The target is an HNH endonuclease from Candidatus Saccharibacteria.

Target sequence: MMNFKHEDLPYRTLTATDKKCMIPGILECTPDGRLTFDQVVELHESAATAERSWRINEHKSNHHFDECCKEHNKYPNCNYQKAGYHEDKAEWYAYMAELRHKQHDAFMELLRN

Starting binder sequence: SDEDIVAELMKIIRELLDIQKKLAEQLYAKGTKDSNDLADSVEKFIARIKGILADIQKNVDNGDDLEDDIDELEIIIKVLIAIIAYLIEQLNQ

Predicted starting complex, target first:
Amino acid sequence: MMNFKHEDLPYRTLTATDKKCMIPGILECTPDGRLTFDQVVELHESAATAERSWRINEHKSNHHFDECCKEHNKYPNCNYQKAGYHEDKAEWYAYMAELRHKQHDAFMELLRN
Amino acid sequence: SDEDIVAELMKIIRELLDIQKKLAEQLYAKGTKDSNDLADSVEKFIARIKGILADIQKNVDNGDDLEDDIDELEIIIKVLIAIIAYLIEQLNQ
């Protein structure tokens, strides 16, 4: 898991490999009809992992949003580059949170069926 | 402290594993091929979780950073609760 100091991170720190968590490999292995016990365990593990990641990304987005607001409140002494960095990070983490939220929902839908 | 958090989470997990063990015993008592196969799978899953707890205890004993371990233990608890509900549902069939 990435350990942040937000001033030191580029605004696009995650790679295509990190985005692999959205790959529906479990969906490809689900047989027609019934889930085995091991498949039920795997889906619950994946859903729980996605929910945790969703919540972490929400917290990071909220943190960067707050830091952006703090910088703007220093008007007229704002550092606009610092505020822009935080705005970009907040938007990126919000996007990642939404992707993990949808991933969690997809896993839970498979458990329903 | 993080060590105290890990110890408390492990206590909760061991209690949940005891519940799963009792459910596996009920599946064996049912005695069908399907219920015995499911109970075998549950015992294998219990053994896997116990192995993870032992590995985390080594990290505690070594003084390692426990942040990722705490995250893993919290996920395990959610999964164990869900699997208990699933096993209860299977016993009612």

All structures and outcomes described here are computational predictions, and none has been tested experimentally.

Round 1 makes the substitution E74Y in the binder's third helix, where the glutamate only grazes target R52. The predicted effect on binding is favorable. Y74 now packs against R52, probably because an aromatic ring offers the long arginine side chain a broad surface to lie on. This design becomes the reference.

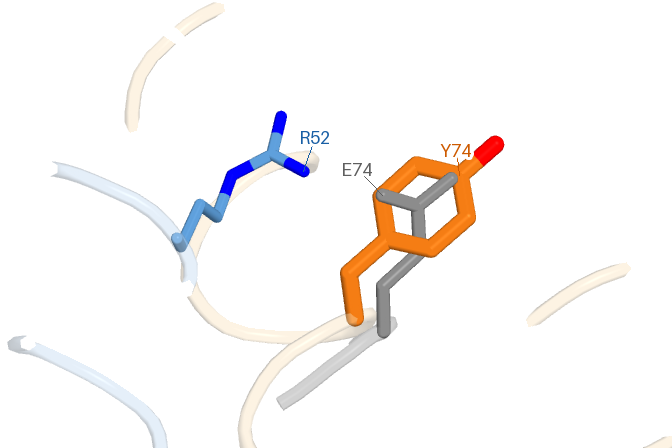
E74Y beside target R52, with the old side chain in gray, the new one in orange and the target in blue. These views use one predicted model apiece and draw its polar contacts as dashes; a bond that most other predictions lack is treated as absent in the text.

Round 2 combines L38F/D71E/I83N. Binder L38, on helix 2, rests on target F37, D71 forms a salt bridge with target R52, and I83 contacts target F37 and V41. Compared with the reference, the variant is predicted to bind far more loosely, and it cannot be placed reliably on the target. A polar asparagine in a hydrophobic contact is a plausible cause, but the three effects cannot be separated.

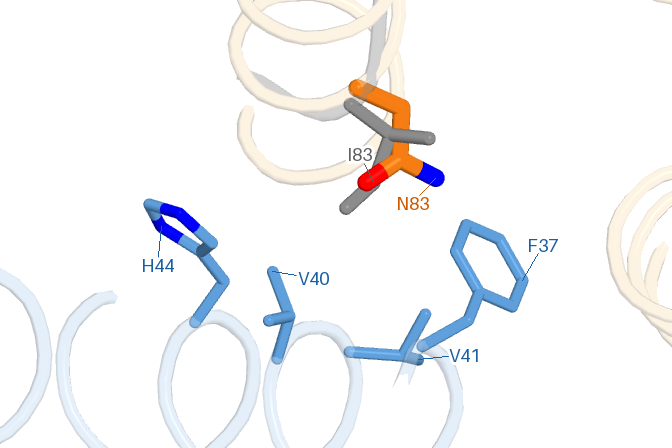
I83N, overlaid on the reference pose, with target F37, V40, V41 and H44.

Round 3 tries Y86W on helix 3, where the tyrosine lies against target F37 and V40. The outcome is no real change in predicted binding. Tryptophan keeps the same partners, and binder I83 now also touches V40. Either ring seems to cover this patch adequately, and the reference keeps Y86.

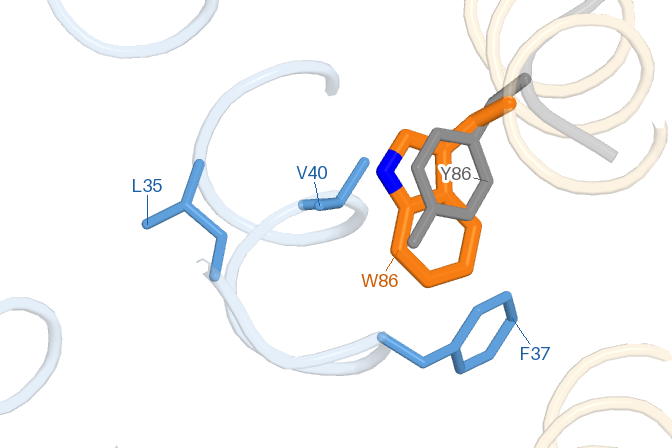
Y86W with target L35, F37 and V40.

Round 4 introduces I83M, replacing the isoleucine that sits on target F37 and V41. The modelled effect is unfavorable. Methionine keeps those partners and reaches target V40, while binder K78 gains contact with target A48 and binder I75 loses target R52. The longer, more flexible side chain may shift how helix 3 sits, so the added contacts bring no net benefit.

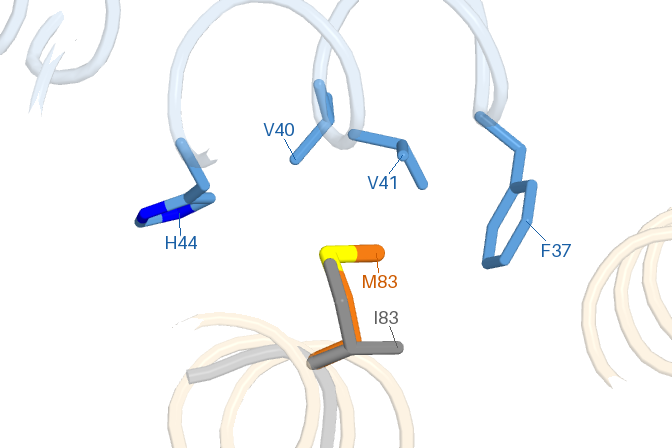
I83M with target F37, V40, V41 and H44.

Round 5 tests S41I on helix 2, where the binder's serine is up against target F37. Relative to the reference, this gives much looser predicted binding, with no dependable binding mode. There is probably too little room beside the phenylalanine for a bulky, branched side chain, even a hydrophobic one.

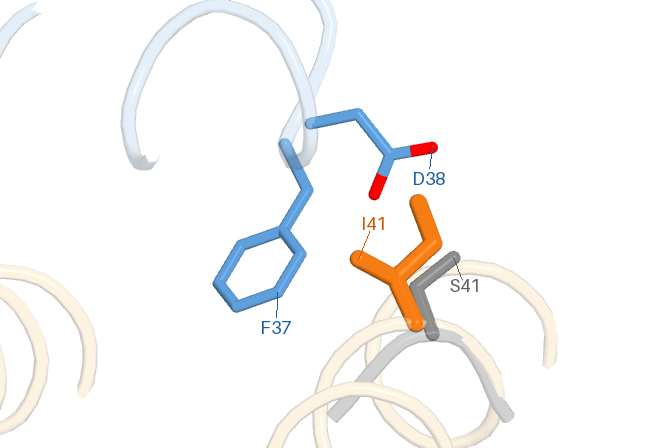
S41I, overlaid on the reference pose, with target F37 and D38.

Round 6 makes Y74M/V79A/I83V along helix 3. Y74 contacts target R52, V79 lies on target H44 and E45, and I83 on target F37 and V41. The outcome is a large loss of predicted binding, and the complex is too uncertain to read contacts from. Removing a ring and shortening two aliphatic side chains may thin the packing too much.

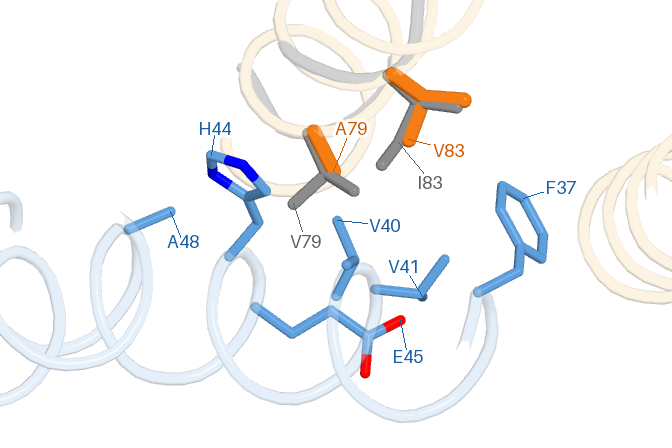
I83V and V79A, overlaid on the reference pose, with target F37, V40, V41, H44, E45 and A48.

Round 7 brings in L38W/R48H/V79N. In the reference, L38 touches target F37, R48 on helix 2 pairs with target E45, and V79 meets target H44 and E45. The prediction is strongly unfavorable, with no well-defined placement. Tryptophan could crowd F37, histidine is a short and mostly neutral stand-in for arginine, and asparagine makes a packing position polar. Any of these could contribute.

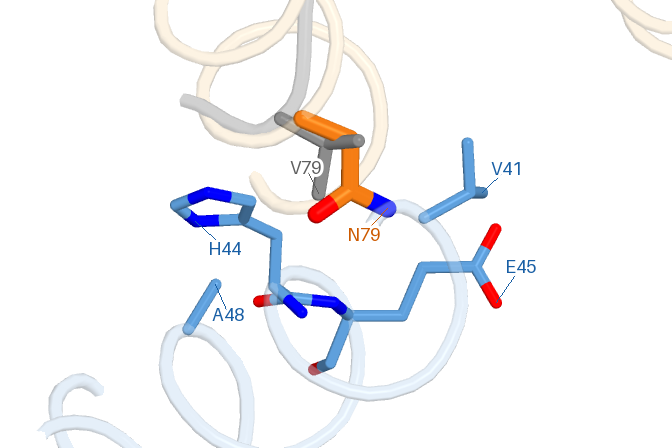
V79N, overlaid on the reference pose, with target V41, H44, E45 and A48.

Round 8 applies L38W/V79R/I83V, altering both the leucine and isoleucine that contact target F37 and the valine on target H44 and E45. Against the reference, binding is expected to be far looser, and the binder's position is again unresolved. Arginine might in principle pair with E45, but it may be too long for the space that valine fills. The tryptophan is an equally plausible culprit.

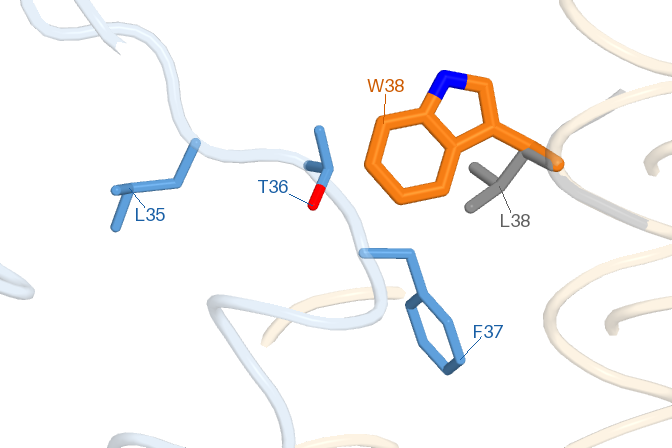
L38W, overlaid on the reference pose, with target L35, T36 and F37.

Round 9 makes I83Y alone, at the binder's contact with target F37 and V41. The result is a steep drop in predicted binding, and no credible arrangement emerges. Taken with the methionine result, this suggests a confined site that suits a compact side chain better than a long or aromatic one.

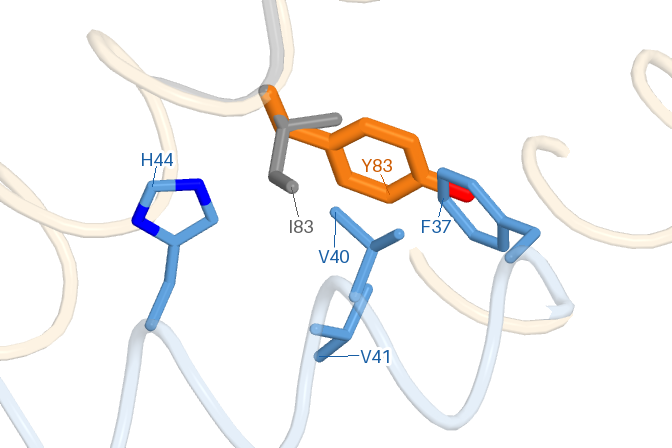
I83Y, overlaid on the reference pose, with target F37, V40, V41 and H44.

Round 10 combines I12E/D18E/E72Q, the first two on helix 1 and the last on helix 3. None of the original residues touches the target consistently. The computed effect is favorable. The new residues also make no lasting contact, so the interface does not explain the gain, and no single substitution can be credited. All three are carried into the new reference.

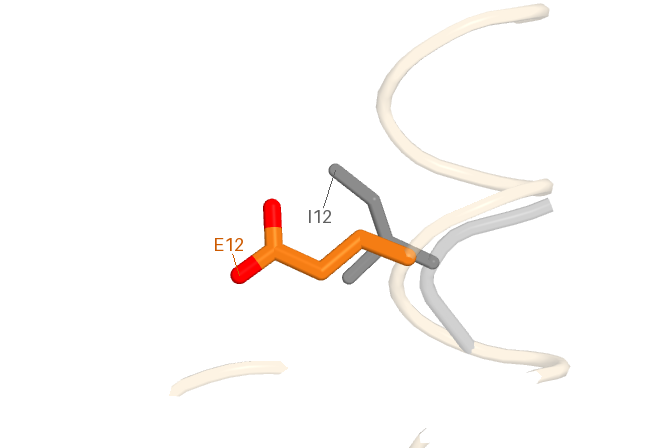
I12E, with no target residue close enough to be drawn.

Round 11 tries I81K, at a helix 3 position that has no persistent contact with the target. Compared with the reference, it produces tighter predicted binding. The lysine does not engage the target either, so any explanation is indirect: it may suit a solvent-facing position better than isoleucine does. K81 joins the reference.

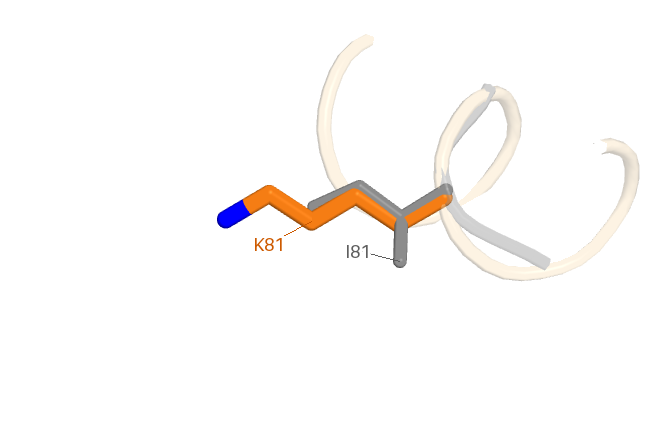
I81K, with no target residue close enough to be drawn.

Round 12 tests I75M on helix 3, where the isoleucine nestles against target A48, T49 and R52. The outcome is a loss of predicted binding. Methionine retains only A48, and neighboring binder Y74 loses its contact with R52. The branched isoleucine appears to fill this spot better and may help hold the arginine where the tyrosine can reach it.

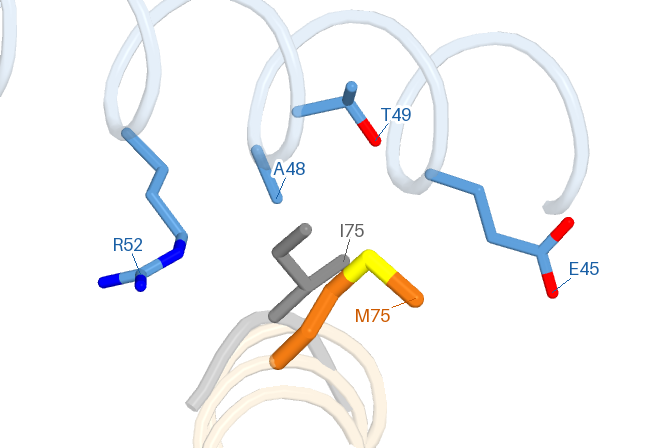
I75M with target E45, A48, T49 and R52.

Round 13 introduces L87S near the end of helix 3, where the leucine just brushes target F37. The predicted effect is unfavorable. Serine makes no regular contact with the target. The leucine may close off the edge of the hydrophobic patch or support the binder's own helix packing, and a small polar residue would do neither well.

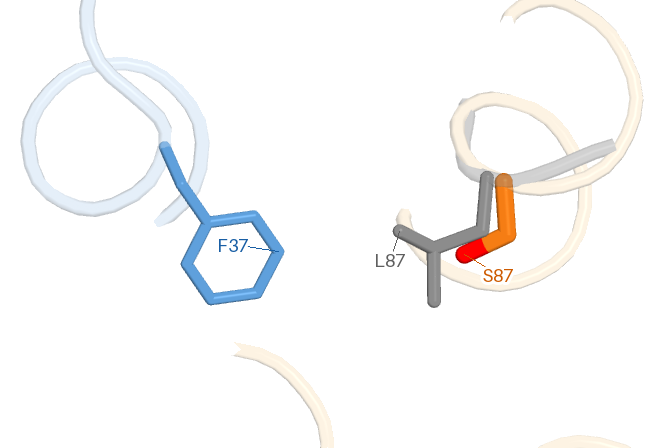
L87S with target F37.

Round 14 makes R48E, replacing the binder arginine that forms a salt bridge with target E45. Set against the reference, the variant is predicted to bind much more loosely. The glutamate finds no steady partner on the target. The salt bridge is gone, and repulsion between two nearby negative charges probably adds to the cost.

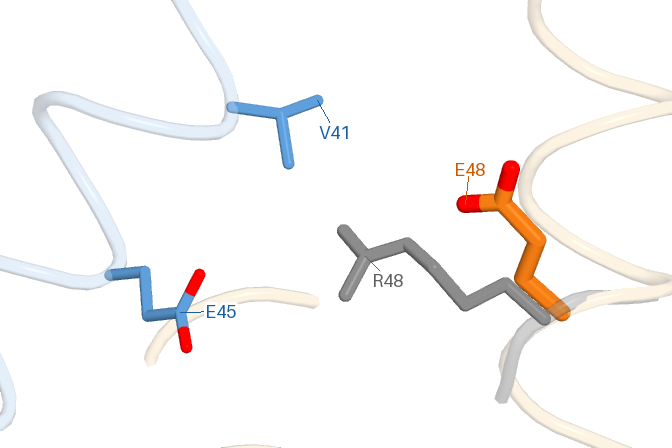
R48E with target V41 and E45.

Round 15 takes I83V on its own, at the isoleucine contacting target F37 and V41. Predicted binding is essentially unchanged. Valine keeps F37 and gives up V41, so a slightly smaller branched residue seems sufficient. This points toward the accompanying substitutions in rounds 6 and 8, although the reference has changed since then. I83 stays.

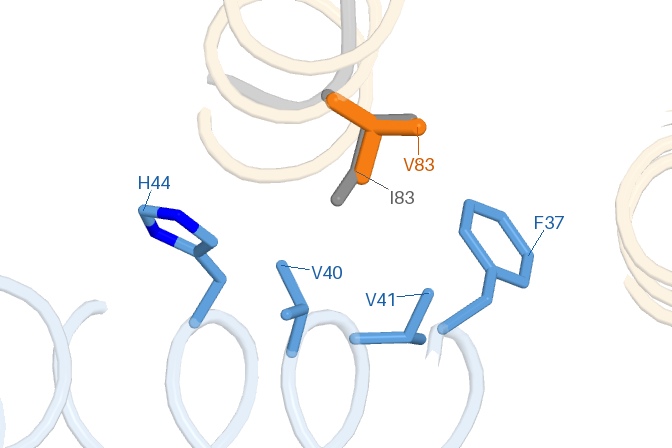
I83V with target F37, V40, V41 and H44.

Round 16 tries S41A, at the binder serine next to target F37. There is no appreciable effect on modelled binding. Alanine makes the same contact, which, alongside the isoleucine result, suggests that small size matters here and the hydroxyl does not. The reference keeps S41.

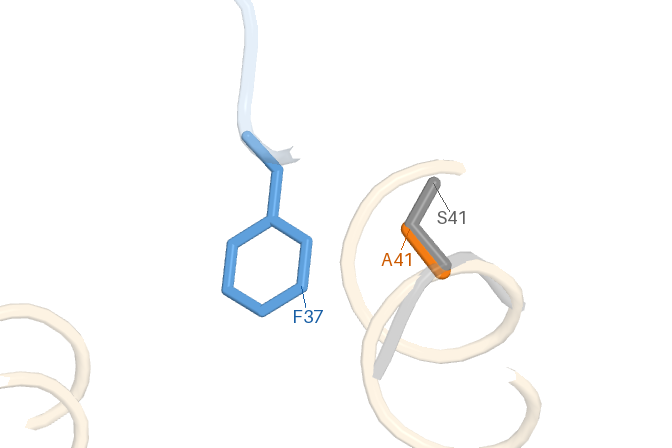
S41A with target F37.

The best design overall is the one from round 11, carrying I12E/D18E/E72Q/E74Y/I81K. Its interface is modelled with confidence, and it is predicted to bind far better than the starting design.

Final binder sequence: SDEDIVAELMKEIRELLEIQKKLAEQLYAKGTKDSNDLADSVEKFIARIKGILADIQKNVDNGDDLEDDIDQLYIIIKVLKAIIAYLIEQLNQ

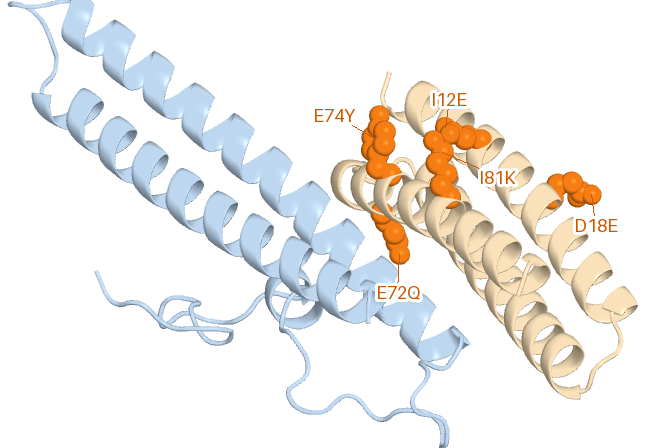
The final complex, with the target in pale blue, the binder in pale orange and side chains that differ from the start as orange spheres.

The predictions favor a binder that lays helices 2 and 3 along the target's helical surface from F37 to R52. Target F37, V40 and V41 form a hydrophobic patch, covered by binder L38, S41, V42, F45, I83 and Y86, with L87 worth keeping at its rim. Fit appears to matter more than bulk: the binder does best with serine or alanine at 41, isoleucine or valine at 83, and tyrosine or tryptophan at 86. Binder V79 and A82 lie against target H44. Keeping L38 and V79 is prudent, though they were changed only in combinations.

Farther along, the favored design pairs binder R48 with target E45, K78 with target E51, and D71 with target R52, although only the first pair was probed alone. Around target R52, the predictions prefer tyrosine to glutamate at binder position 74 and isoleucine to methionine at 75. Away from the interface, they favor lysine at 81 and the combination of E12, E18 and Q72. They argue against bulk at binder position 41, long or aromatic side chains at 83, a small polar residue at 87, and a negative charge at 48 facing target E45.